Researcher: The target is a PepSY-like beta-lactamase inhibitor from Prolixibacteraceae: MDAKHFFTKLFSANKSTHTPPVVLTRFNQQFEHPLNVEWQKIGDQFEALFYKNELEHIARYAPTGEMTNLKVNLPLEQLPENIEAEAKKHGELMNVIRIENGKILKFELIVRDRQMNRYFLLISHEGEVIEKEKL

The starting binder is a nanobody: QVQLQESGGGLVQPGGSLRLSCIASGRTFGIRYVGWFRQVPGKERTFVSGIRWSGDSTYYVNSVKGRFTISRDRAKNTVYLQMNSLKPEDTAVYYCAATSIGRSGPYWGQGTQVTVSS

Co-folded model of the target and the binder:
Amino acid sequence: MDAKHFFTKLFSANKSTHTPPVVLTRFNQQFEHPLNVEWQKIGDQFEALFYKNELEHIARYAPTGEMTNLKVNLPLEQLPENIEAEAKKHGELMNVIRIENGKILKFELIVRDRQMNRYFLLISHEGEVIEKEKL
Amino acid sequence: QVQLQESGGGLVQPGGSLRLSCIASGRTFGIRYVGWFRQVPGKERTFVSGIRWSGDSTYYVNSVKGRFTISRDRAKNTVYLQMNSLKPEDTAVYYCAATSIGRSGPYWGQGTQVTVSS
Repeated sequence: MDAKHFFTKLFSANKSTHTPPVVLTRFNQQFEHPLNVEWQKIGDQFEALFYKNELEHIARYAPTGEMTNLKVNLPLEQLPENIEAEAKKHGELMNVIRIENGKILKFELIVRDRQMNRYFLLISHEGEVIEKEKL
Repeated sequence: QVQLQESGGGLVQPGGSLRLSCIASGRTFGIRYVGWFRQVPGKERTFVSGIRWSGDSTYYVNSVKGRFTISRDRAKNTVYLQMNSLKPEDTAVYYCAATSIGRSGPYWGQGTQVTVSS
């Protein structure tokens, strides 16, 4: 595979200056007093990166104004105990992201083992490890 | 979020060398790929070199192979681009960029100017 082609596609996301009014309206209805809001267009969807209550949020919207995904970077102590227990089998917890996609809840975690290797974990709300990737 | 800061640009004669640095801060533990891109006024950014954070795989556009070397220092959260045998056509603003687990789009630095002229 041509390295130029691979990296150009990997880094092709565009800052959005033309977010639809219906998306902006829905965003402001769903999140009161968001800080440092940045918008991106990703495919046919729009993402807001912002802070609320000192926590980083990423909210993704269809052009119709429907929120299709929400990620929140949580303090480590807010990880549910069953998820934390599973994560600790893989290493020391470094980062917690809660993901909502409709009614489906998952957790993206970063852990670090004793050899200082870092791993991404995707874990269901029931505690099942869906993905593990060395970082 | 990840913040990237480039440094090491400047003015250099043809045949000279520069070393660019890109320091990452913030939530860096999820970084997967880091790349260097360059842009001349009026044109789009183009790929120069990239590195996979895990496993040390390195990548180059053909026009810089043998002249440029990408490397990283995990302890310092820093990526380097050693640029040797510089040519006037290497003149551009050089940007560092990174992808990370948990964010859909890349993070970009502010850029550092490299000027190669007699």

Where does it sit?

Modeller: Across a helix bearing the target's Phe7, Leu10 and Phe11, and strands where its Ile110 and Phe120 lie among charged residues. Every structure and outcome here is computed, and none is measured. Numbering runs sequentially along each chain, not by an antibody scheme.

Researcher: Is it worth giving the binder phenylalanine in place of Arg27 and Ile101, arginine in place of Tyr33 and proline in place of Gly102?

Modeller: Probably not; binding is predicted to fall sharply. Arg27 originally pairs with the target's Glu56, and Tyr33 lies against its helix. Losing either could hurt, but no reliable pose emerges to tell.

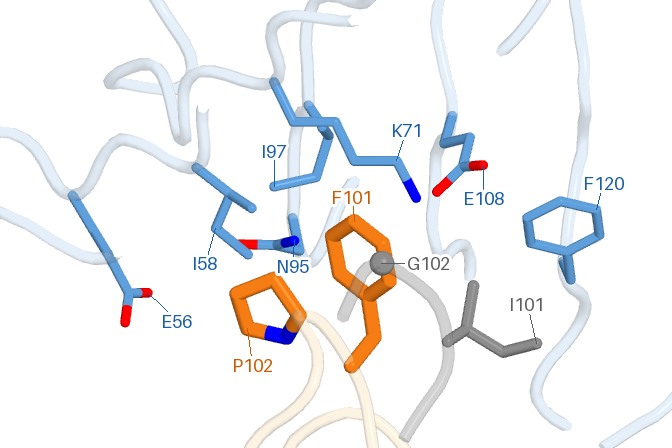
Phenylalanine in place of Ile101 and proline in place of Gly102 near target Ile97 and Phe120, with old side chains gray, new ones orange and target residues blue. Here and below, any dashes link polar atoms that lie close in one sampled model; the text follows the consensus of the predictions, so the two can differ.

Researcher: With tryptophan in place of Phe29 and histidine in place of Gly102, would it hold more firmly?

Modeller: Yes, more firmly, by prediction, so this becomes the parent sequence, the base for subsequent changes. Trp29 in CDR1 keeps contact with target Ile110 and Arg118. In CDR3, where glycine hardly reaches the target, His102 meets its Ile97, Ile110 and Phe120 and hydrogen-bonds to its Glu108 and Lys71. Filling that space plausibly helps, though neither change is isolated.

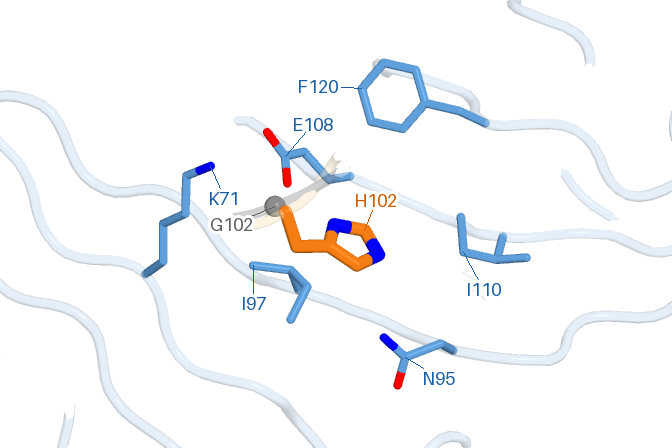
Histidine in place of Gly102, near target Ile97, Glu108 and Ile110.

Researcher: Does affinity go up or down with alanine in place of Gly50, leucine in place of Tyr59, asparagine in place of Ala97 and aspartate in place of Gly105?

Modeller: Far down, in the prediction, with no dependable pose. The parent's Tyr59 and Ala97 touch target Phe7 and Phe11 respectively, so polar asparagine may suit that oily surface poorly.

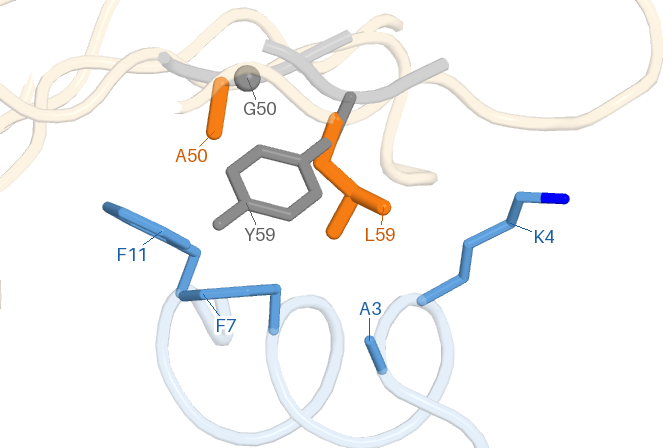
Leucine in place of Tyr59 and alanine in place of Gly50, near target Phe7.

Researcher: Is proline in place of Gly30 worthwhile?

Modeller: Probably not; predicted binding falls. Proline presses closer to target Ile110 and Leu135, but the binder's Trp29 loses its own contact with that isoleucine. The rigid ring may distort CDR1.

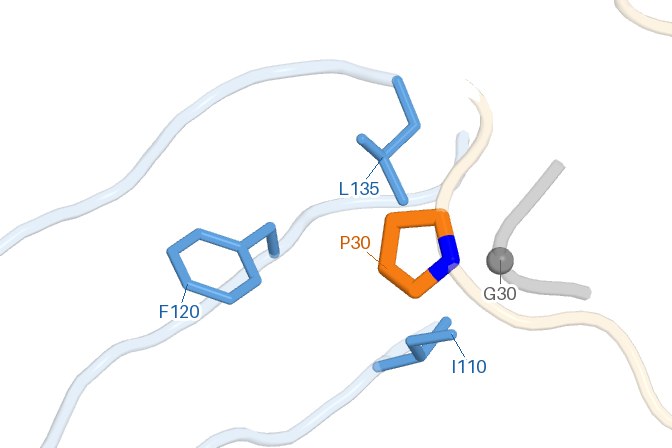
Proline in place of Gly30, near target Ile110 and Leu135.

Researcher: Would alanine in place of Val34 and asparagine in place of Ser54 tighten the hold?

Modeller: No, a looser hold is expected. Position 34 only grazes target Phe7 either way, and Asn54 in CDR2 adds a hydrogen bond to target Leu135. The contacts don't explain the loss.

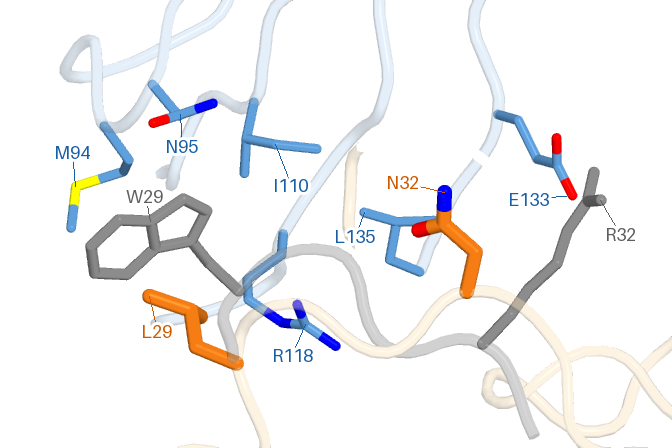
Leucine in place of Trp29 and asparagine in place of Arg32, near target Ile110 and Glu133.

Researcher: Up or down with leucine in place of Trp29, asparagine in place of Arg32, phenylalanine in place of Gly105 and lysine in place of Pro106, the trial just before that pair?

Modeller: Steeply down, as modelled, and the binder cannot be placed reliably. The changes replace Trp29's ring against target Ile110, Arg32's salt bridge to target Glu133 and Pro106's contact with target Phe11. Their effects cannot be separated.

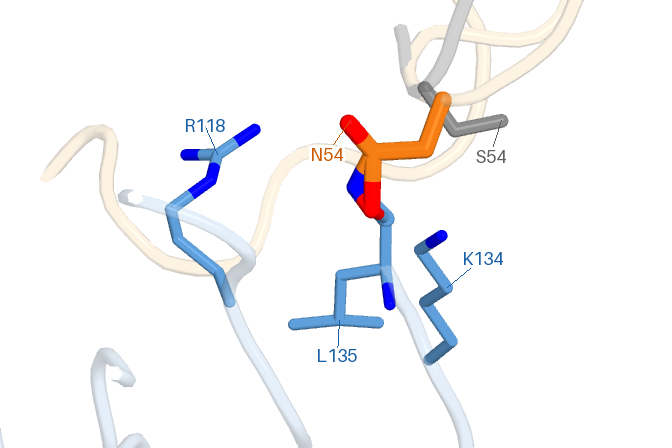
Asparagine in place of Ser54, near target Lys134 and Leu135.

Researcher: Is there value in serine in place of Gly30, leucine in place of Tyr33, alanine in place of Gly50 and phenylalanine in place of Arg52?

Modeller: Probably not; a large loss is predicted. Removing Tyr33's ring from target Phe7 and Leu10 is one possible cause, but there is no trustworthy pose to check.

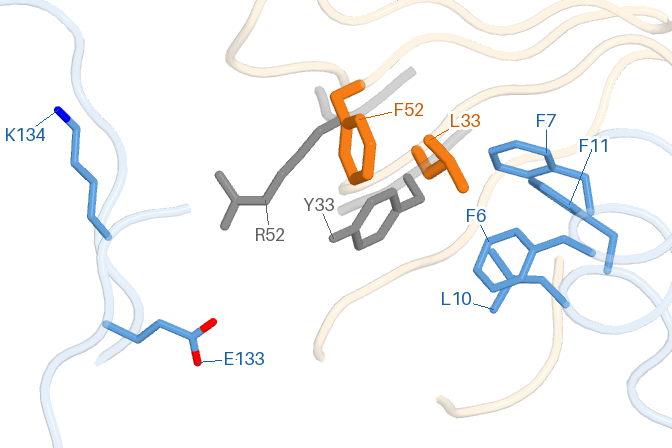
Leucine in place of Tyr33 and phenylalanine in place of Arg52, near target Phe7 and Glu133.

Researcher: Would aspartate in place of Ser54 and tyrosine in place of His102 grip better?

Modeller: No, the computed grip weakens. Asp54 gains a salt bridge to target Arg118, while Tyr102 trades hydrogen bonds with target Lys71 and Glu108 for one with its Asn95. The larger ring may fit less well.

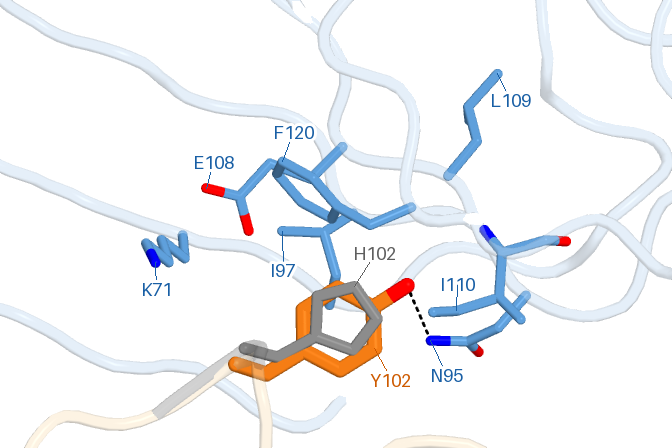
Tyrosine in place of His102, near target Asn95 and Glu108.

Researcher: Which way does tyrosine in place of Arg103 push affinity?

Modeller: Neither direction, the prediction suggests. Both side chains rest against target Ile58, so the positive charge seems dispensable.

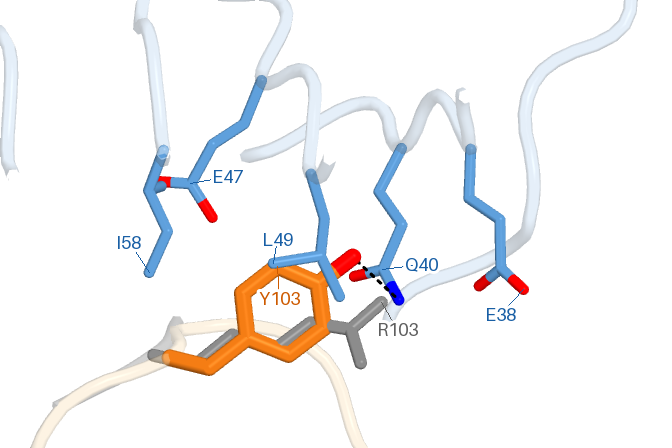
Tyrosine in place of Arg103, near target Leu49 and Ile58.

Researcher: Is leucine in place of Arg52 worth it?

Modeller: Not for binding; no change is expected. CDR2 loses its salt bridge to target Glu133 and hydrogen bond to target Lys134. A new bond from Ser54 to target Arg118 may compensate.

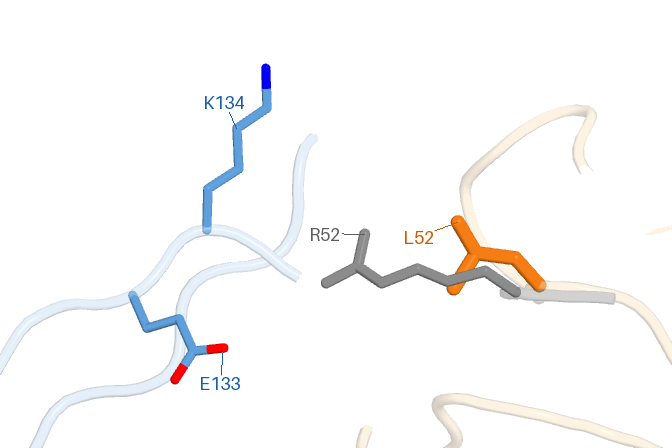
Leucine in place of Arg52, near target Glu133 and Lys134.

Researcher: Would threonine in place of Arg32 and asparagine in place of Ser104 hold more firmly?

Modeller: No, about as firmly as before, by prediction. Both salt bridges to target Glu133 disappear, along with a hydrogen bond to target Arg60, suggesting these links are not essential.

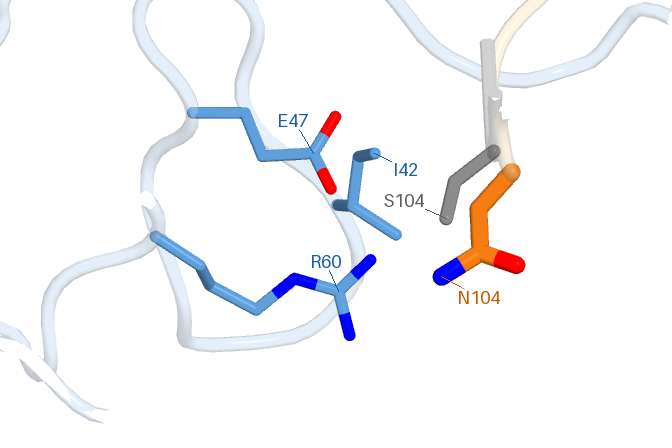
Asparagine in place of Ser104, near target Ile42 and Arg60.

Researcher: Do aspartate in place of Gly30 and tyrosine in place of Arg103 raise or lower affinity?

Modeller: Neither, as computed. Asp30 merely brushes target Arg118 and Leu135, and Tyr103 finds no steady partner here.

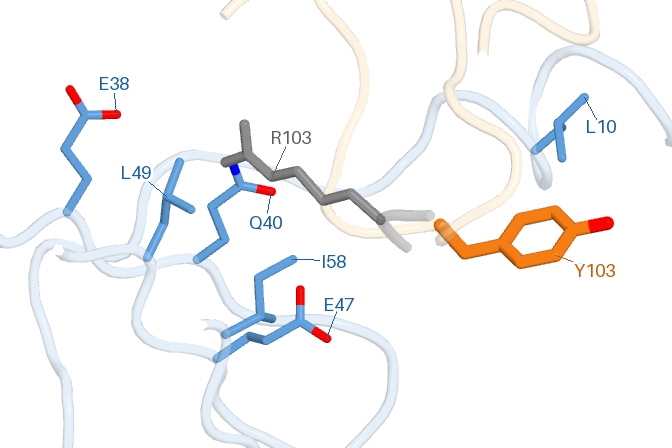
Tyrosine in place of Arg103, near target Glu47 and Ile58.

Researcher: Would tyrosine in place of Trp29, leucine in place of Trp53, phenylalanine in place of His102 and tryptophan in place of Ser104 pay off?

Modeller: Probably not; weaker binding is predicted. Tyr29 and Phe102 both meet target Asn95 and Ile110, but histidine's hydrogen bonds vanish, and Trp104 leaves target Ile42 and Arg60 for its Ile58 and Lys71. The added bulk may shift CDR3.

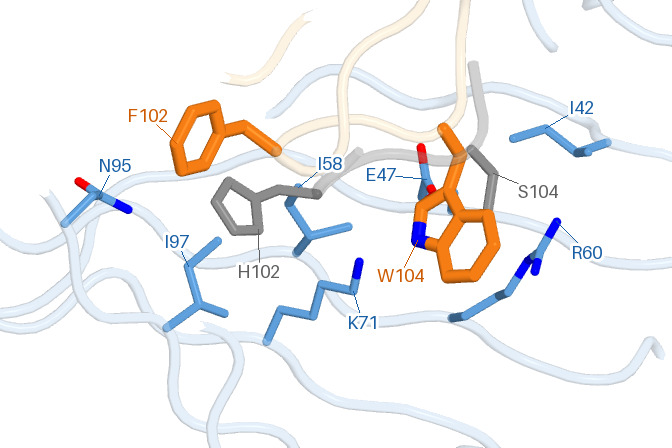
Phenylalanine in place of His102 and tryptophan in place of Ser104, near target Ile58 and Ile97.

Researcher: Would the hold be firmer with alanine in place of Gly50, isoleucine in place of Ala98, valine in place of Ile101 and tyrosine in place of Arg103?

Modeller: Yes, it is predicted to be firmer, and all four enter the parent sequence. Ala50 settles against target Phe7, and Tyr103 gains a hydrogen bond to target Glu56. Val101 keeps contact with target Phe120 and Leu135, while Ile98 scarcely reaches target Phe11. No single change earns the credit, and tyrosine alone is neutral.

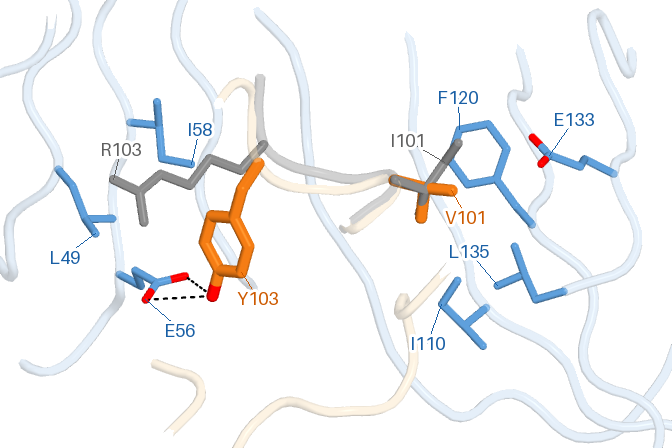
Valine in place of Ile101 and tyrosine in place of Arg103, near target Glu56 and Phe120.

Researcher: Up or down for isoleucine in place of Ala97, leucine in place of Ile98, tryptophan in place of Thr99 and glutamate in place of His102?

Modeller: Far down, by prediction, with no credible pose. Larger residues at 97 and 99 could crowd target Phe11, and glutamate could repel target Glu108.

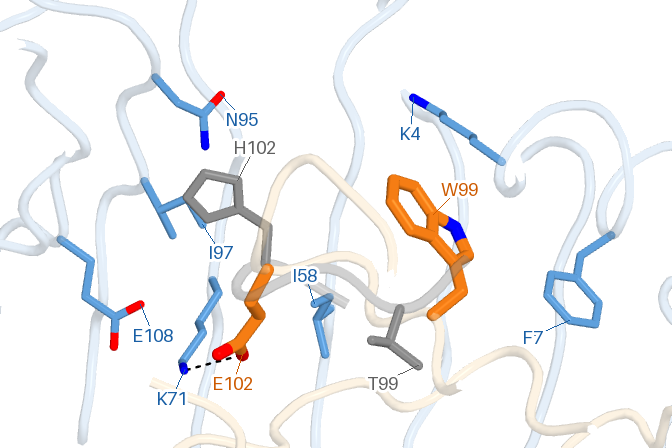
Glutamate in place of His102 and tryptophan in place of Thr99, near target Phe7 and Glu108.

Researcher: Is it worth having methionine in place of Ser54, valine in place of Tyr103, glutamine in place of Ser104 and tyrosine in place of Gly105?

Modeller: Probably not; predicted binding drops greatly, and the pose is uncertain. CDR3 may lose its hydrogen bonds to target Glu47, Glu56 and Arg60, or lack room for Tyr105.

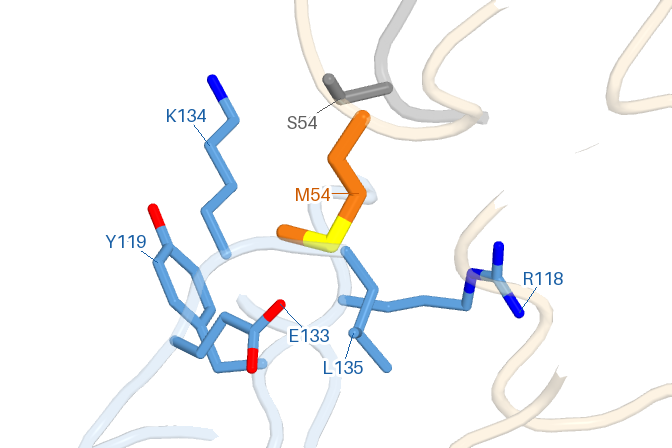
Methionine in place of Ser54, laid onto the parent's pose near target Lys134 and Leu135.

Researcher: Would leucine in place of His102 hold more firmly?

Modeller: Yes, far more firmly in the prediction, and it joins the parent sequence. Leu102 lies against target Asn95 and Ile110, giving up all of histidine's hydrogen bonds. Burying polar groups costs their bonds to water, which leucine avoids. Shape probably matters too, since the phenylalanine and tyrosine variants fare worse, albeit alongside other changes.

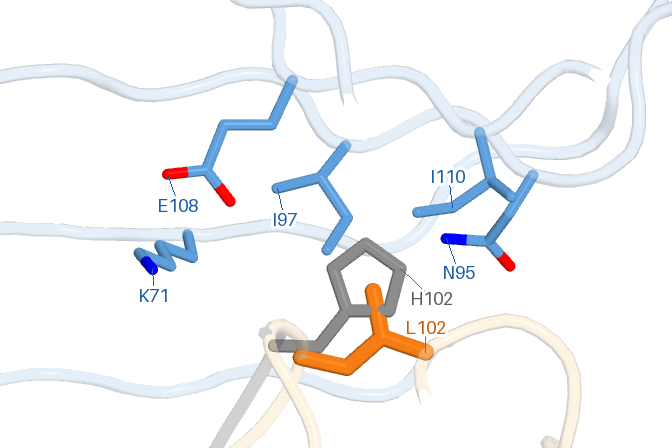
Leucine in place of His102, near target Asn95 and Ile110.

Researcher: Which way does affinity move with glycine in place of Tyr33 and isoleucine in place of Thr99?

Modeller: Sharply down, as modelled, leaving no convincing pose. Both original residues touch target Leu10 and Phe11, and glycine probably leaves a gap there.

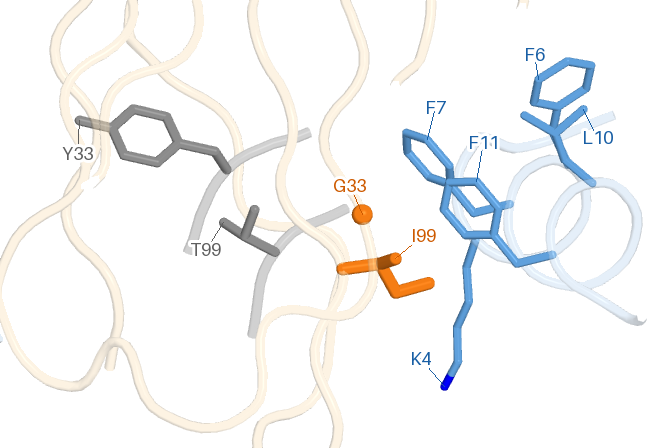
Isoleucine in place of Thr99 and glycine in place of Tyr33, near target Leu10 and Phe11.

Researcher: Which design comes out best overall?

Modeller: The one carrying Trp29, Ala50, Ile98, Val101, Leu102 and Tyr103, predicted to bind far better than the start, with a confidently modelled interface: QVQLQESGGGLVQPGGSLRLSCIASGRTWGIRYVGWFRQVPGKERTFVSAIRWSGDSTYYVNSVKGRFTISRDRAKNTVYLQMNSLKPEDTAVYYCAITSVLYSGPYWGQGTQVTVSS

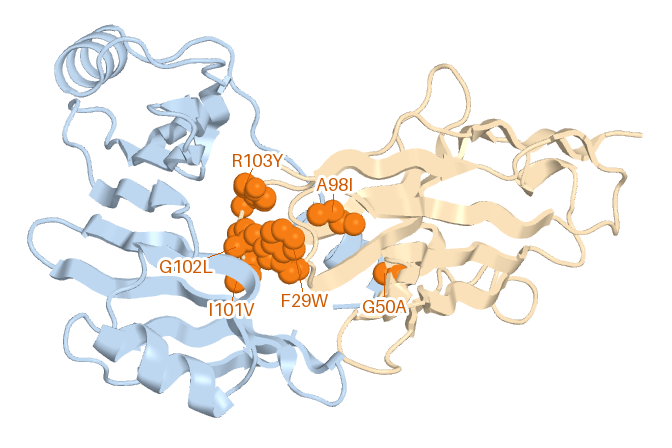
The final complex, with the target pale blue, the binder pale orange and side chains that differ from the start as orange spheres.

Researcher: So what does this target want from a binder?

Modeller: The predictions favor a close, largely nonpolar cover over target Phe7, Leu10 and Phe11. The binder supplies aromatic Tyr33, Phe37, Phe47, Tyr59 and Trp108, with compact Ala50, Ala97, Thr99 and Pro106.

On the strands, they favor hydrophobic Trp29, Val101 and Leu102 around target Ile110 and Phe120, with the clearest evidence for leucine. Tyr103 and Ser104 offer hydrogen bonds to nearby charged residues, while the salt bridges to target Glu133 appear optional.

They disfavor proline at binder position 30. Less certainly, because these changes come in groups, they argue against replacing Tyr33, enlarging positions 97, 99 or 105, and putting an acid or a six-membered ring at 102.